Fitting a minibinder to a PTS EIIB type-4 domain

A protein surface that mixes oily and charged groups poses a double problem: a partner must cover the hydrophobic side chains without stranding polar ones away from water. The site considered here, on a bacterial PTS EIIB type-4 domain-containing protein, is such a surface, and the partner is a 65-residue minibinder.

The target sequence is: MLNLFLTRVDNRLVHGQVLEGWVPRLGVRTIYVADEALYEDDFNRTILEAMGQGVIKIIVITPANLAKTITSEAAGKFAVLFRDIKSVVEAFQAGFALRELNLGNIHPKPGATRLTDSVYVDANDIAGLRLLLANGVRIEARALPTEPGVEVTGGLLEG

The starting design is: MDYDFEIDGLLLKKLPRYNMQVDETDNREIYAYLAKDEDGTLYIIIVFYDKKTDTSTEKLIEYKR

This is the structural model for those sequences.
């Protein structure tokens, strides 16, 4: 997609690393947040959408509707944020044209192994990442645009 | 009679269970509140506090369920 500049997994979704780091660096004006639970949570959705303060447009949608929505509505430079890898896979399987994926923040949890300082993955995450790699998606772990990235390969996921 | 905010001519009382700090950076803090006016209409109040200028702005969003 010509106007898609970032597709990122971040357990915190929209916060300072995104709004003060990635958004200004990339010149993004619209952020789609694809998250089923947040979509159904009127209170927290309203708050998150207001964090853009009229400067950045923040739109909460479901992973299943992402591809359709960005095809019909997206104009200018945009980013897509997901809470977790499961949601990325859901959007991908519903037709979201994904070429590159940034793993920004995936917090420690039981059964997870450390992939980088900011990214911890369990067996389900690994299965999702392998599916994306098998479909030609490039995956990089990087919390901030000023950091060197770590390429996530099938070999890295096996170790 | 009792209120926590006056915004756009509305007197607004916070509901105790819905006060939160949404985000904080070196430059700003964001807070959210659920509140009601004198008629019982619900609002979300979002406060954007600018640390550099020690000023804030508010956004008022009518909350219908």
């Amino acid at each position: 997609m010509l106007n898609l500049f970032l597709t990122r997994v971040d357990n915190r979704l929209v916060h300072g690393q995104v709004l003060e780091g990635w958004v200004p660096r990339l010149g993004v004006r619209t952020i789609y947040v694809a998250d089923e639970a947040l979509y159904e949570d009127d209170f927290n959705r309203t708050i998150l959408e207001a964090m853009g303060q009229g400067v950045i447009k923040i739109i909460v949608i479901t992973p299943a509707n992402l591809a359709k929505t960005i095809t019909s509505e997206a104009a200018g430079k945009f980013a897509v944020l997901f809470r977790d890898i499961k949601s990325v896979v859901e959007a991908f399987q519903a037709g979201f044209a994904l070429r590159e994926l940034n793993l920004g923040n995936i917090h420690p949890k039981p059964g997870a192994t450390r992939l980088t300082d900011s990214v911890y993955v369990d067996a389900n995450d690994i299965a999702g990442l392998r599916l994306l790699l098998a479909n030609g998606v490039r995956i990089e772990a990087r919390a901030l645009p000023t950091e060197p990235g770590v390429e996530v390969t099938g070999g890295l996921l096996e170790g | 009679m009792d209120y926590d905010f006056e915004i756009d001519g509305l007197l607004l009382k916070k509901l105790p269970r819905y006060n939160m700090q949404v985000d904080e950076t070196d430059n700003r803090e964001i807070y959210a509140y659920l509140a009601k006016d004198e008629d019982g209409t619900l609002y979300i109040i979002i406060v954007f506090y600018d640390k550099k200028t020690d000023t804030s702005t508010e956004k008022l969003i009518e909350y219908k369920r």

The target presents a largely helical patch of Phe43, Thr46, Ile47, Ala50 and Met51, bordered by polar residues that include Arg12, His15, Glu20, Asp42, Asn44 and Gln53. The binder lays a sheet of strands across it. All structures and binding outcomes here are predictions, with no affinity measurement behind them. Each round alters the best design so far, called the reference.

The first round makes the change Phe48Val in the binder's fifth strand, where the ring rests against target Gln53. The variant is predicted to underperform the reference. No reliable pose emerges, so any explanation is tentative, but valine may be too short to supply the broad surface that the ring offers to glutamine.

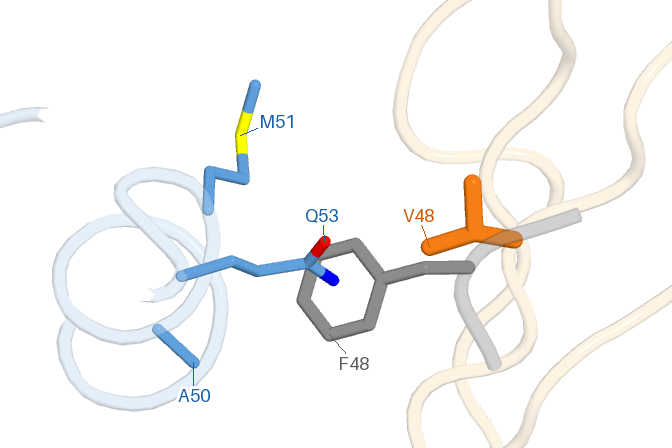
Phe48Val near target Ala50, Met51 and Gln53, with the old side chain gray, the new one orange and target residues blue, as in all the close-ups. The close-ups each come from a single predicted structure, whose polar contacts are dashed; the discussion ignores those that don't recur across predictions.

Met20Lys alters a third-strand residue that only grazes target Phe43, Asn44 and Ile47. With this change, recognition of the target is expected to improve. Lys20 forms a hydrogen bond to target Asn44, and elsewhere binder Arg28 gains a salt bridge with target Glu20. A long side chain with a polar tip seems to suit this edge better than a loosely fitting methionine. The variant becomes the reference.

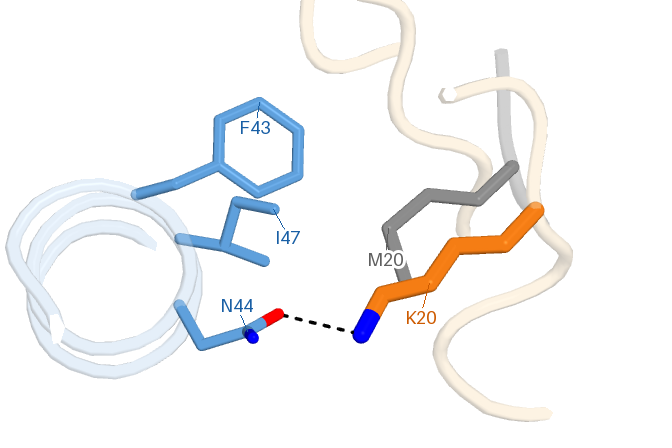
Met20Lys beside target Phe43, Asn44 and Ile47.

Tyr63Phe removes the hydroxyl from a binder loop residue that lies against target Asp42 and Phe43. Computed binding strength seems about level with the reference. Phenylalanine meets the same residues, which suggests that the ring does the work and the hydroxyl adds little. The reference keeps its tyrosine.

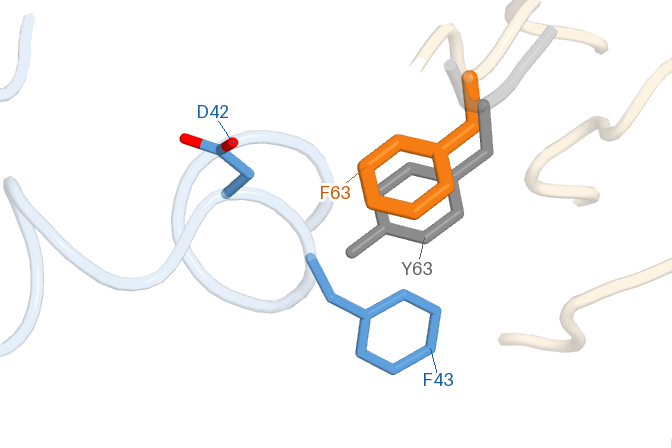
Tyr63Phe beside target Asp42 and Phe43.

Tyr63Glu replaces that same ring, on target Asp42 and Phe43, with a carboxylate. In the prediction, the variant binds less well than the reference. Glu63 makes no lasting contact, and binder Tyr18 also loses its hold on target Phe43. The likely cost is the missing aromatic surface, perhaps compounded by repulsion from target Asp42.

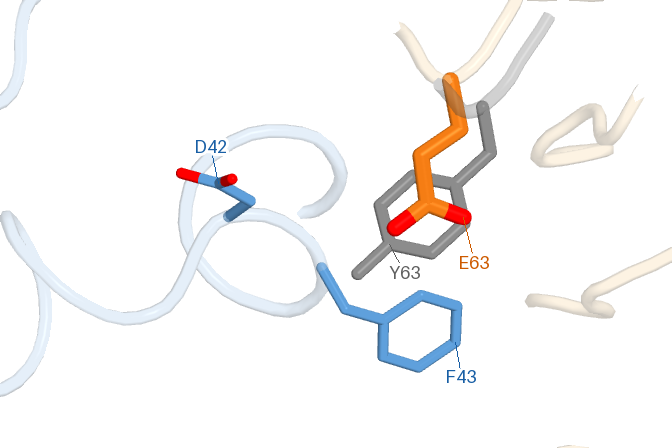
Tyr63Glu with target Asp42 and Phe43.

Ile44Leu exchanges isomers in the fifth strand, where isoleucine sits on target Phe43 and Thr46. Should this change be made, recognition is predicted to deteriorate. Leucine keeps those partners and reaches target Ile47 too, but binder Leu34 loses contact with target Phe43, and a salt bridge from binder Arg65 to target Asp42 disappears. Moving the branch point of the side chain probably disturbs the packing around it.

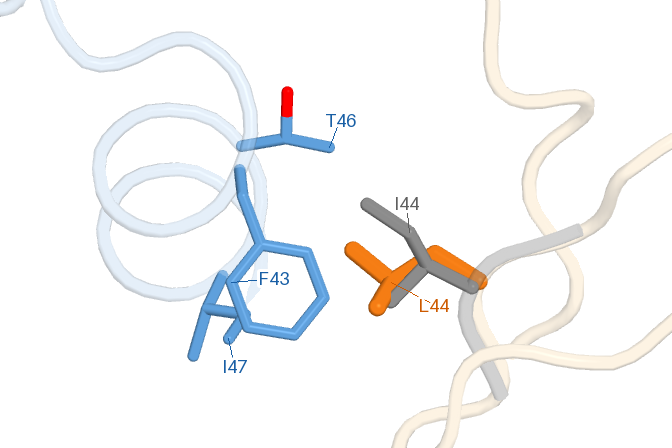
Ile44Leu among target Phe43, Thr46 and Ile47.

Tyr63Asn puts a small, neutral amide in place of the ring that covers target Asp42 and Phe43. Modelled binding strength seems lower than for the reference, and the complex has no dependable pose. Since asparagine is uncharged, repulsion alone cannot account for the results at position 63. Loss of the ring fits them better, as glutamate and asparagine both fall short where phenylalanine holds level.

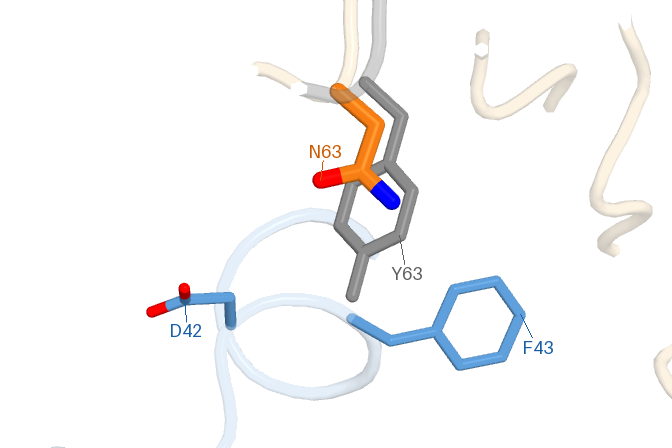
Tyr63Asn with target Asp42 and Phe43.

Asn27Lys changes a binder loop residue that is hydrogen-bonded to target Glu20. The variant's predicted binding outperforms the reference. Lys27 only brushes Glu20, so direct contacts do not explain the gain, although a positive charge near the carboxylate could help through longer-range attraction. The change is carried forward.

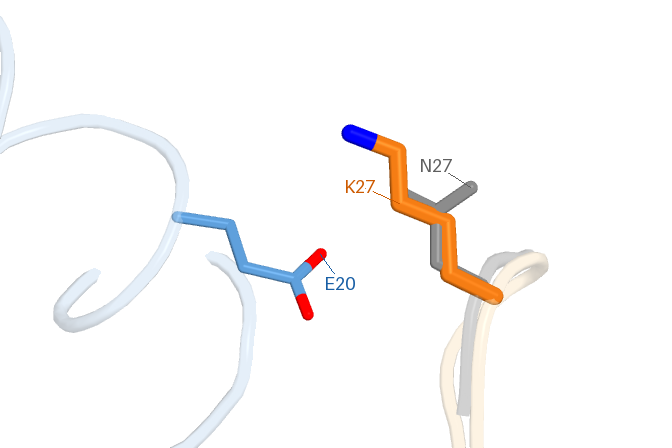
Asn27Lys near target Glu20.

The next round combines Tyr18Val and Thr25Arg. Binder Tyr18, in a loop, leans on target Phe43, while Thr25, in the third strand, touches target Glu20 and forms a hydrogen bond with it. With both changes, recognition is expected to deteriorate sharply. The binder shifts, leaving Val18 without a steady partner and Arg25 just grazing target Gln17. Binder Arg17 now meets target Phe43, and Asn19 meets target Asn44 and Ile47, but Lys20 loses its hydrogen bond and Val22 leaves target Ile47 and Met51. The new contacts apparently do not make up for the old, and neither change can be blamed alone.

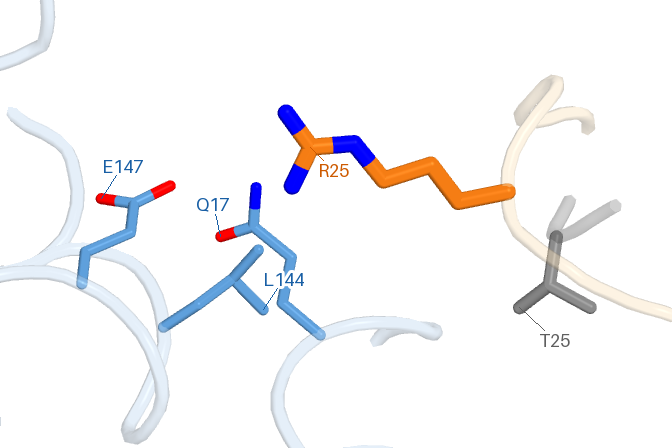
Thr25Arg with target Gln17, Leu144 and Glu147, the earlier binder superposed on the variant's pose.

Leu15Ile alters a binder loop residue that has no persistent contact with the target. Predicted binding strength seems higher than for the reference. Isoleucine makes no steady contact either, so the interface offers no explanation, though an effect on the loop's shape is conceivable. Ile15 joins the reference.

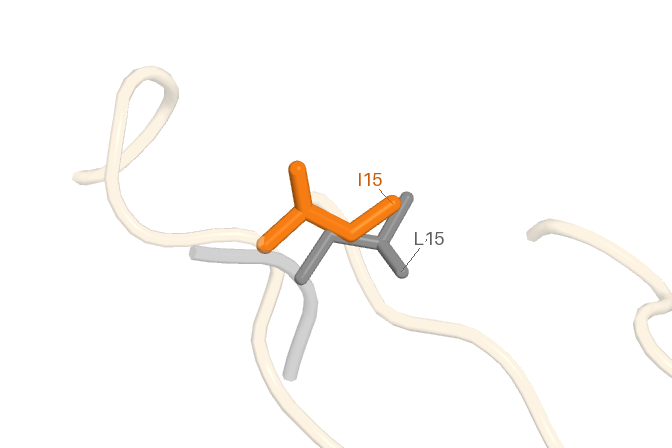
Leu15Ile, with no target residue close enough to be drawn.

Lys59Gln is then paired with Tyr63Phe. Binder Lys59, in the sixth strand, lightly touches target Ala50, and Tyr63 lies on target Asp42 and Phe43. The double variant is computed to outperform the reference. Gln59 skims target Ala50 and Gln53, Phe63 keeps the ring's contacts, and binder Arg65 makes a salt bridge with target Asp42. The earlier neutral result for Tyr63Phe points toward Lys59Gln as the source of the gain, but that result came from a different reference, and Lys59Gln is not tested alone. Both changes are kept.

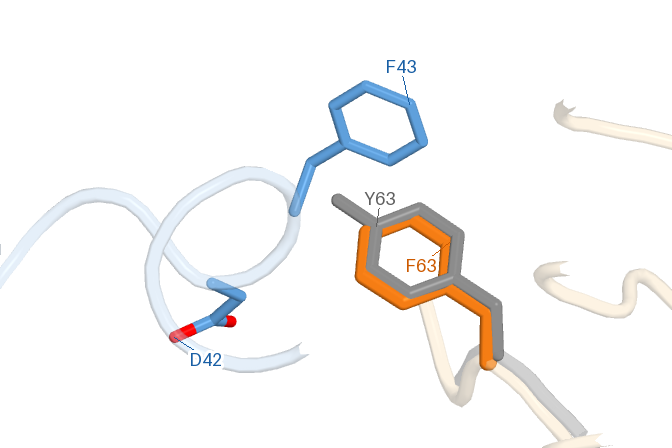
Tyr63Phe against target Asp42 and Phe43.

Asn19Ala trims a binder loop residue with no steady partner on the target. Should it be made, recognition is predicted to worsen greatly. Ala19 likewise makes no steady contact, yet binder Tyr18 leaves target Phe43, Asp23 loses a hydrogen bond to the backbone of target Gly16, and Arg28 trades its salt bridge with target Glu20 for a hydrogen bond to target Gln53. Binder Asp23 also moves against target Met51. Asparagine often stabilizes turns, and here it may hold the loop in a shape that positions its neighbours.

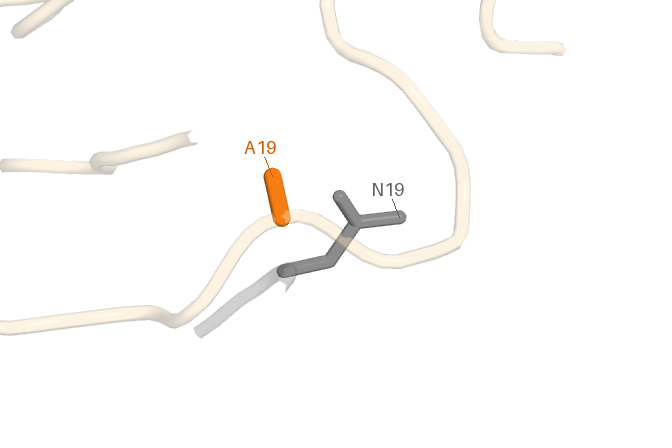
Asn19Ala, with no target residue within drawing range.

Leu11Gln and Lys14Ala come together in the binder's second strand, where neither original residue steadily touches the target. Binding strength for this variant is modelled as higher than for the reference. The new residues also stay clear of the target, and the salt bridge from binder Arg65 to target Asp42 is lost, so that pairing appears dispensable. The contacts explain neither the gain nor which change supplies it. Both pass into the reference.

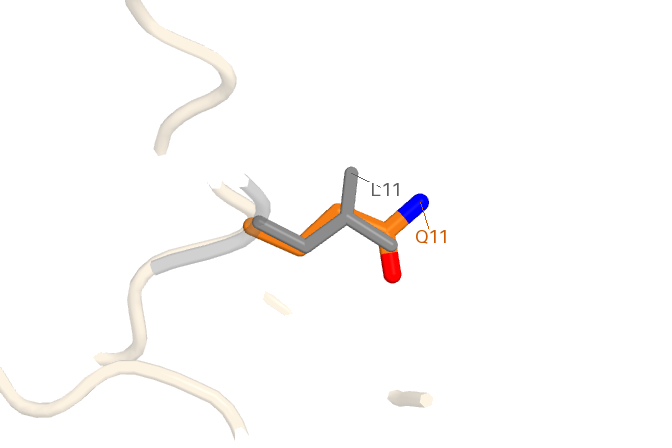
Leu11Gln, with no target residue near enough to appear.

Ala32Asn and Leu34Phe alter the fourth strand, where alanine fits against target Ile47 and leucine against target Phe43. The variant's predicted binding falls far below that of the reference, and no trustworthy pose is found. An amide facing isoleucine could be buried without a hydrogen-bond partner, and a larger ring could crowd Phe43. Either or both may be responsible.

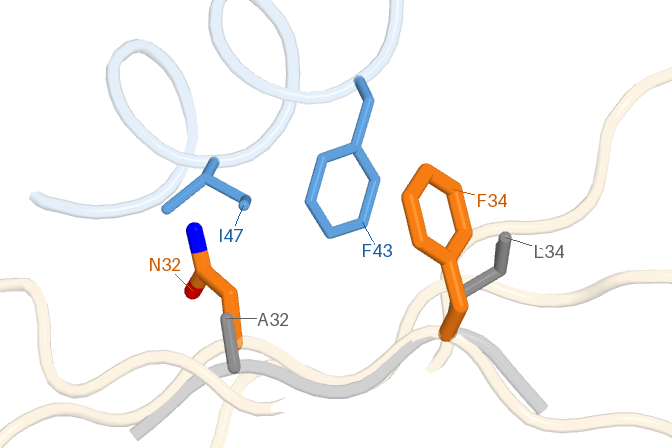
Leu34Phe and Ala32Asn with target Phe43 and Ile47, the variant superposed on the earlier design's pose.

Ile46Val shortens a fifth-strand residue that rests on target Ile47. With this change, recognition is expected to continue essentially unaltered. Valine touches target Ala50 instead, and binder Phe48 gains contact with target Met51. The packing seems able to rearrange around a slightly smaller residue that is still branched and hydrophobic. The reference retains isoleucine.

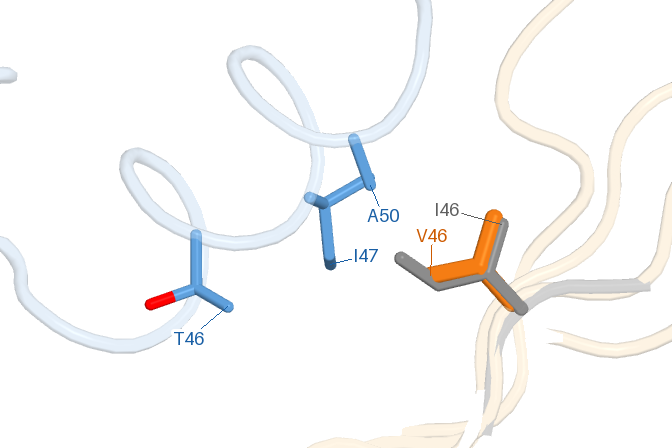
Ile46Val near target Thr46, Ile47 and Ala50.

Leu34Arg introduces a charge where the binder's leucine lies against target Phe43. Computed binding strength seems lower than for the reference. Arginine still contacts the ring, but a flexible, charged side chain is probably a poorer fit among hydrophobic neighbours, where it must give up some of its surrounding water.

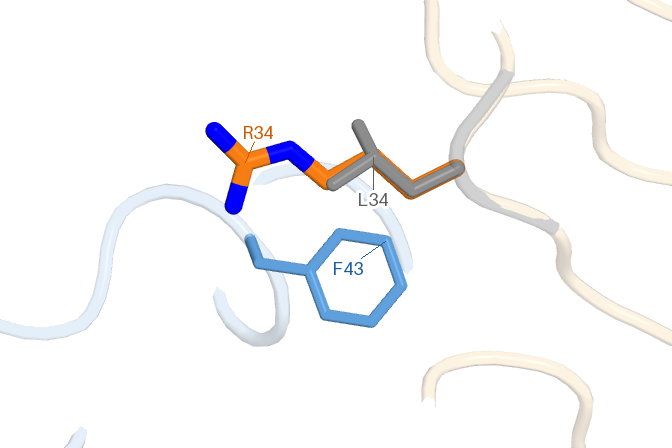
Leu34Arg against target Phe43.

Ile61His changes the sixth-strand residue that covers target Thr46. The variant is predicted to bind less well than the reference. Histidine stays on Thr46, while binder Asp23 gains contact with target Met51 and Phe48 with target Ala50, so added contacts need not mean a better complex. A flat, polar imidazole may match the threonine's methyl group less well than isoleucine does, and it is also less inclined to form a strand.

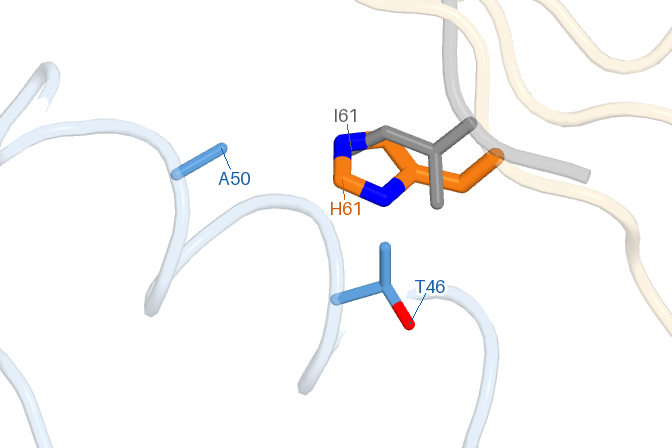
Ile61His near target Thr46 and Ala50.

Tyr33Gln replaces a fourth-strand residue that makes only glancing contact with target Phe43. Should this change be made, predicted recognition deteriorates markedly. Gln33 has no stable target contact, binder Tyr18 comes away from target Phe43, and Asp23 settles against target Met51. The loss seems too large for so slight a contact, suggesting that Tyr33 supports the binder's own structure, perhaps including the loop that carries Tyr18.

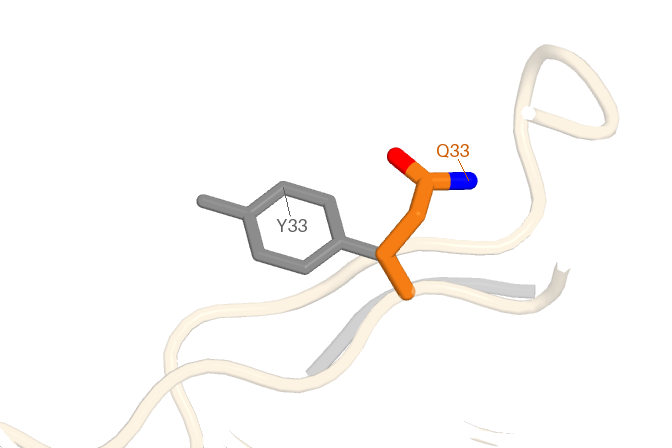
Tyr33Gln, with no target residue close enough to be shown.

Ile44Trp places the largest side chain where the binder's isoleucine meets target Phe43 and Thr46. Modelled binding strength seems far lower than for the reference, and no credible pose results. The indole is probably too bulky for the space. Taken with the leucine variant, this suggests that position 44 depends on shape as well as hydrophobicity.

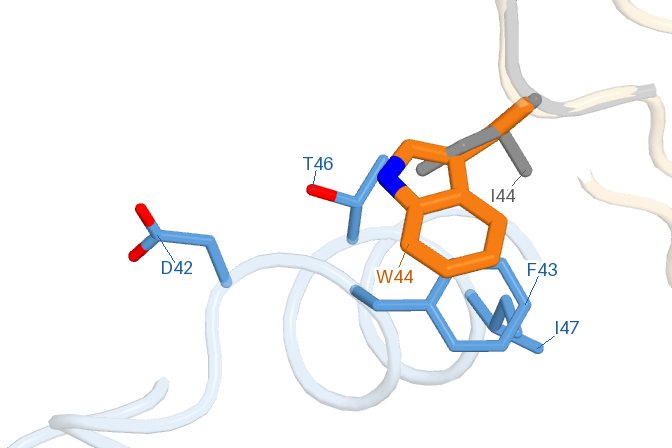
Ile44Trp with target Asp42, Phe43, Thr46 and Ile47, the variant superposed on the earlier design's pose.

Ile30Leu swaps isomers in the fourth strand, where isoleucine lies against target Met51. The variant's computed binding underperforms the reference by a wide margin. Leucine still touches Met51, but binder Asp23 now does too, and Arg28 gives up its salt bridge with target Glu20 for a hydrogen bond to target Gln53. The same rearrangement accompanies Asn19Ala. Isoleucine's branch next to the backbone may keep the strand and its neighbours in place in a way that leucine cannot.

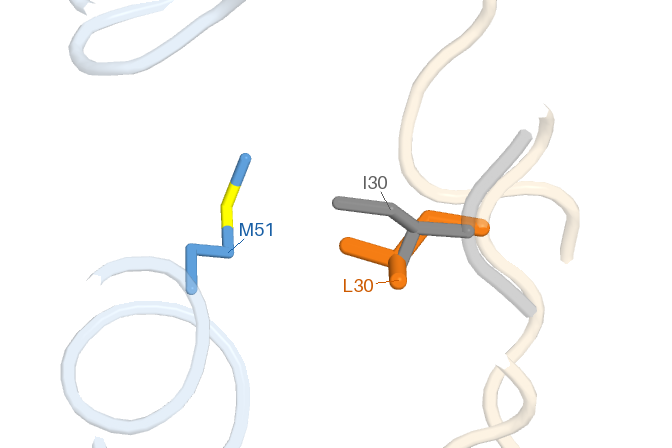
Ile30Leu against target Met51.

The best design overall is the reference established by Leu11Gln and Lys14Ala, which also carries Leu15Ile, Met20Lys, Asn27Lys, Lys59Gln and Tyr63Phe. It is predicted to bind far better than the starting design, and its interface is modelled with confidence.

Its sequence is: MDYDFEIDGLQLKAIPRYNKQVDETDKREIYAYLAKDEDGTLYIIIVFYDKKTDTSTEQLIEFKR

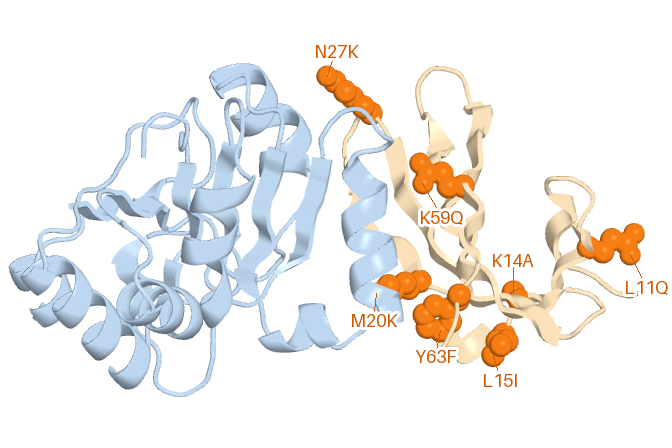
The whole final complex, with the target pale blue, the binder pale orange and the side chains that differ from the start shown as orange spheres.

For this target, the predictions favor a closely fitted hydrophobic face. Binder Tyr18, Leu34, Ile44 and Phe63 gather around target Phe43, while Val22, Ile30, Ala32 and Ile46 cover target Ile47 and Met51, and Ile61 joins Ile44 on target Thr46. Position 63 calls for an aromatic ring, either tyrosine or phenylalanine, and position 48, beside target Gln53, does better with phenylalanine than with valine. Isoleucine is preferred at 30, 44 and 61, whereas 46 also accepts valine.

At the rim, the predictions favor polar partners: binder Lys20 for target Asn44, Asp23 for target Arg12, His15 and the Gly16 backbone, and Thr25 and Arg28 for target Glu20, with Lys27 nearby. Binder Asn19 and Tyr33 are worth keeping despite having little or no contact with the target. The models argue against charged or polar replacements on the hydrophobic face, extra bulk at position 44, and treating leucine as interchangeable with isoleucine.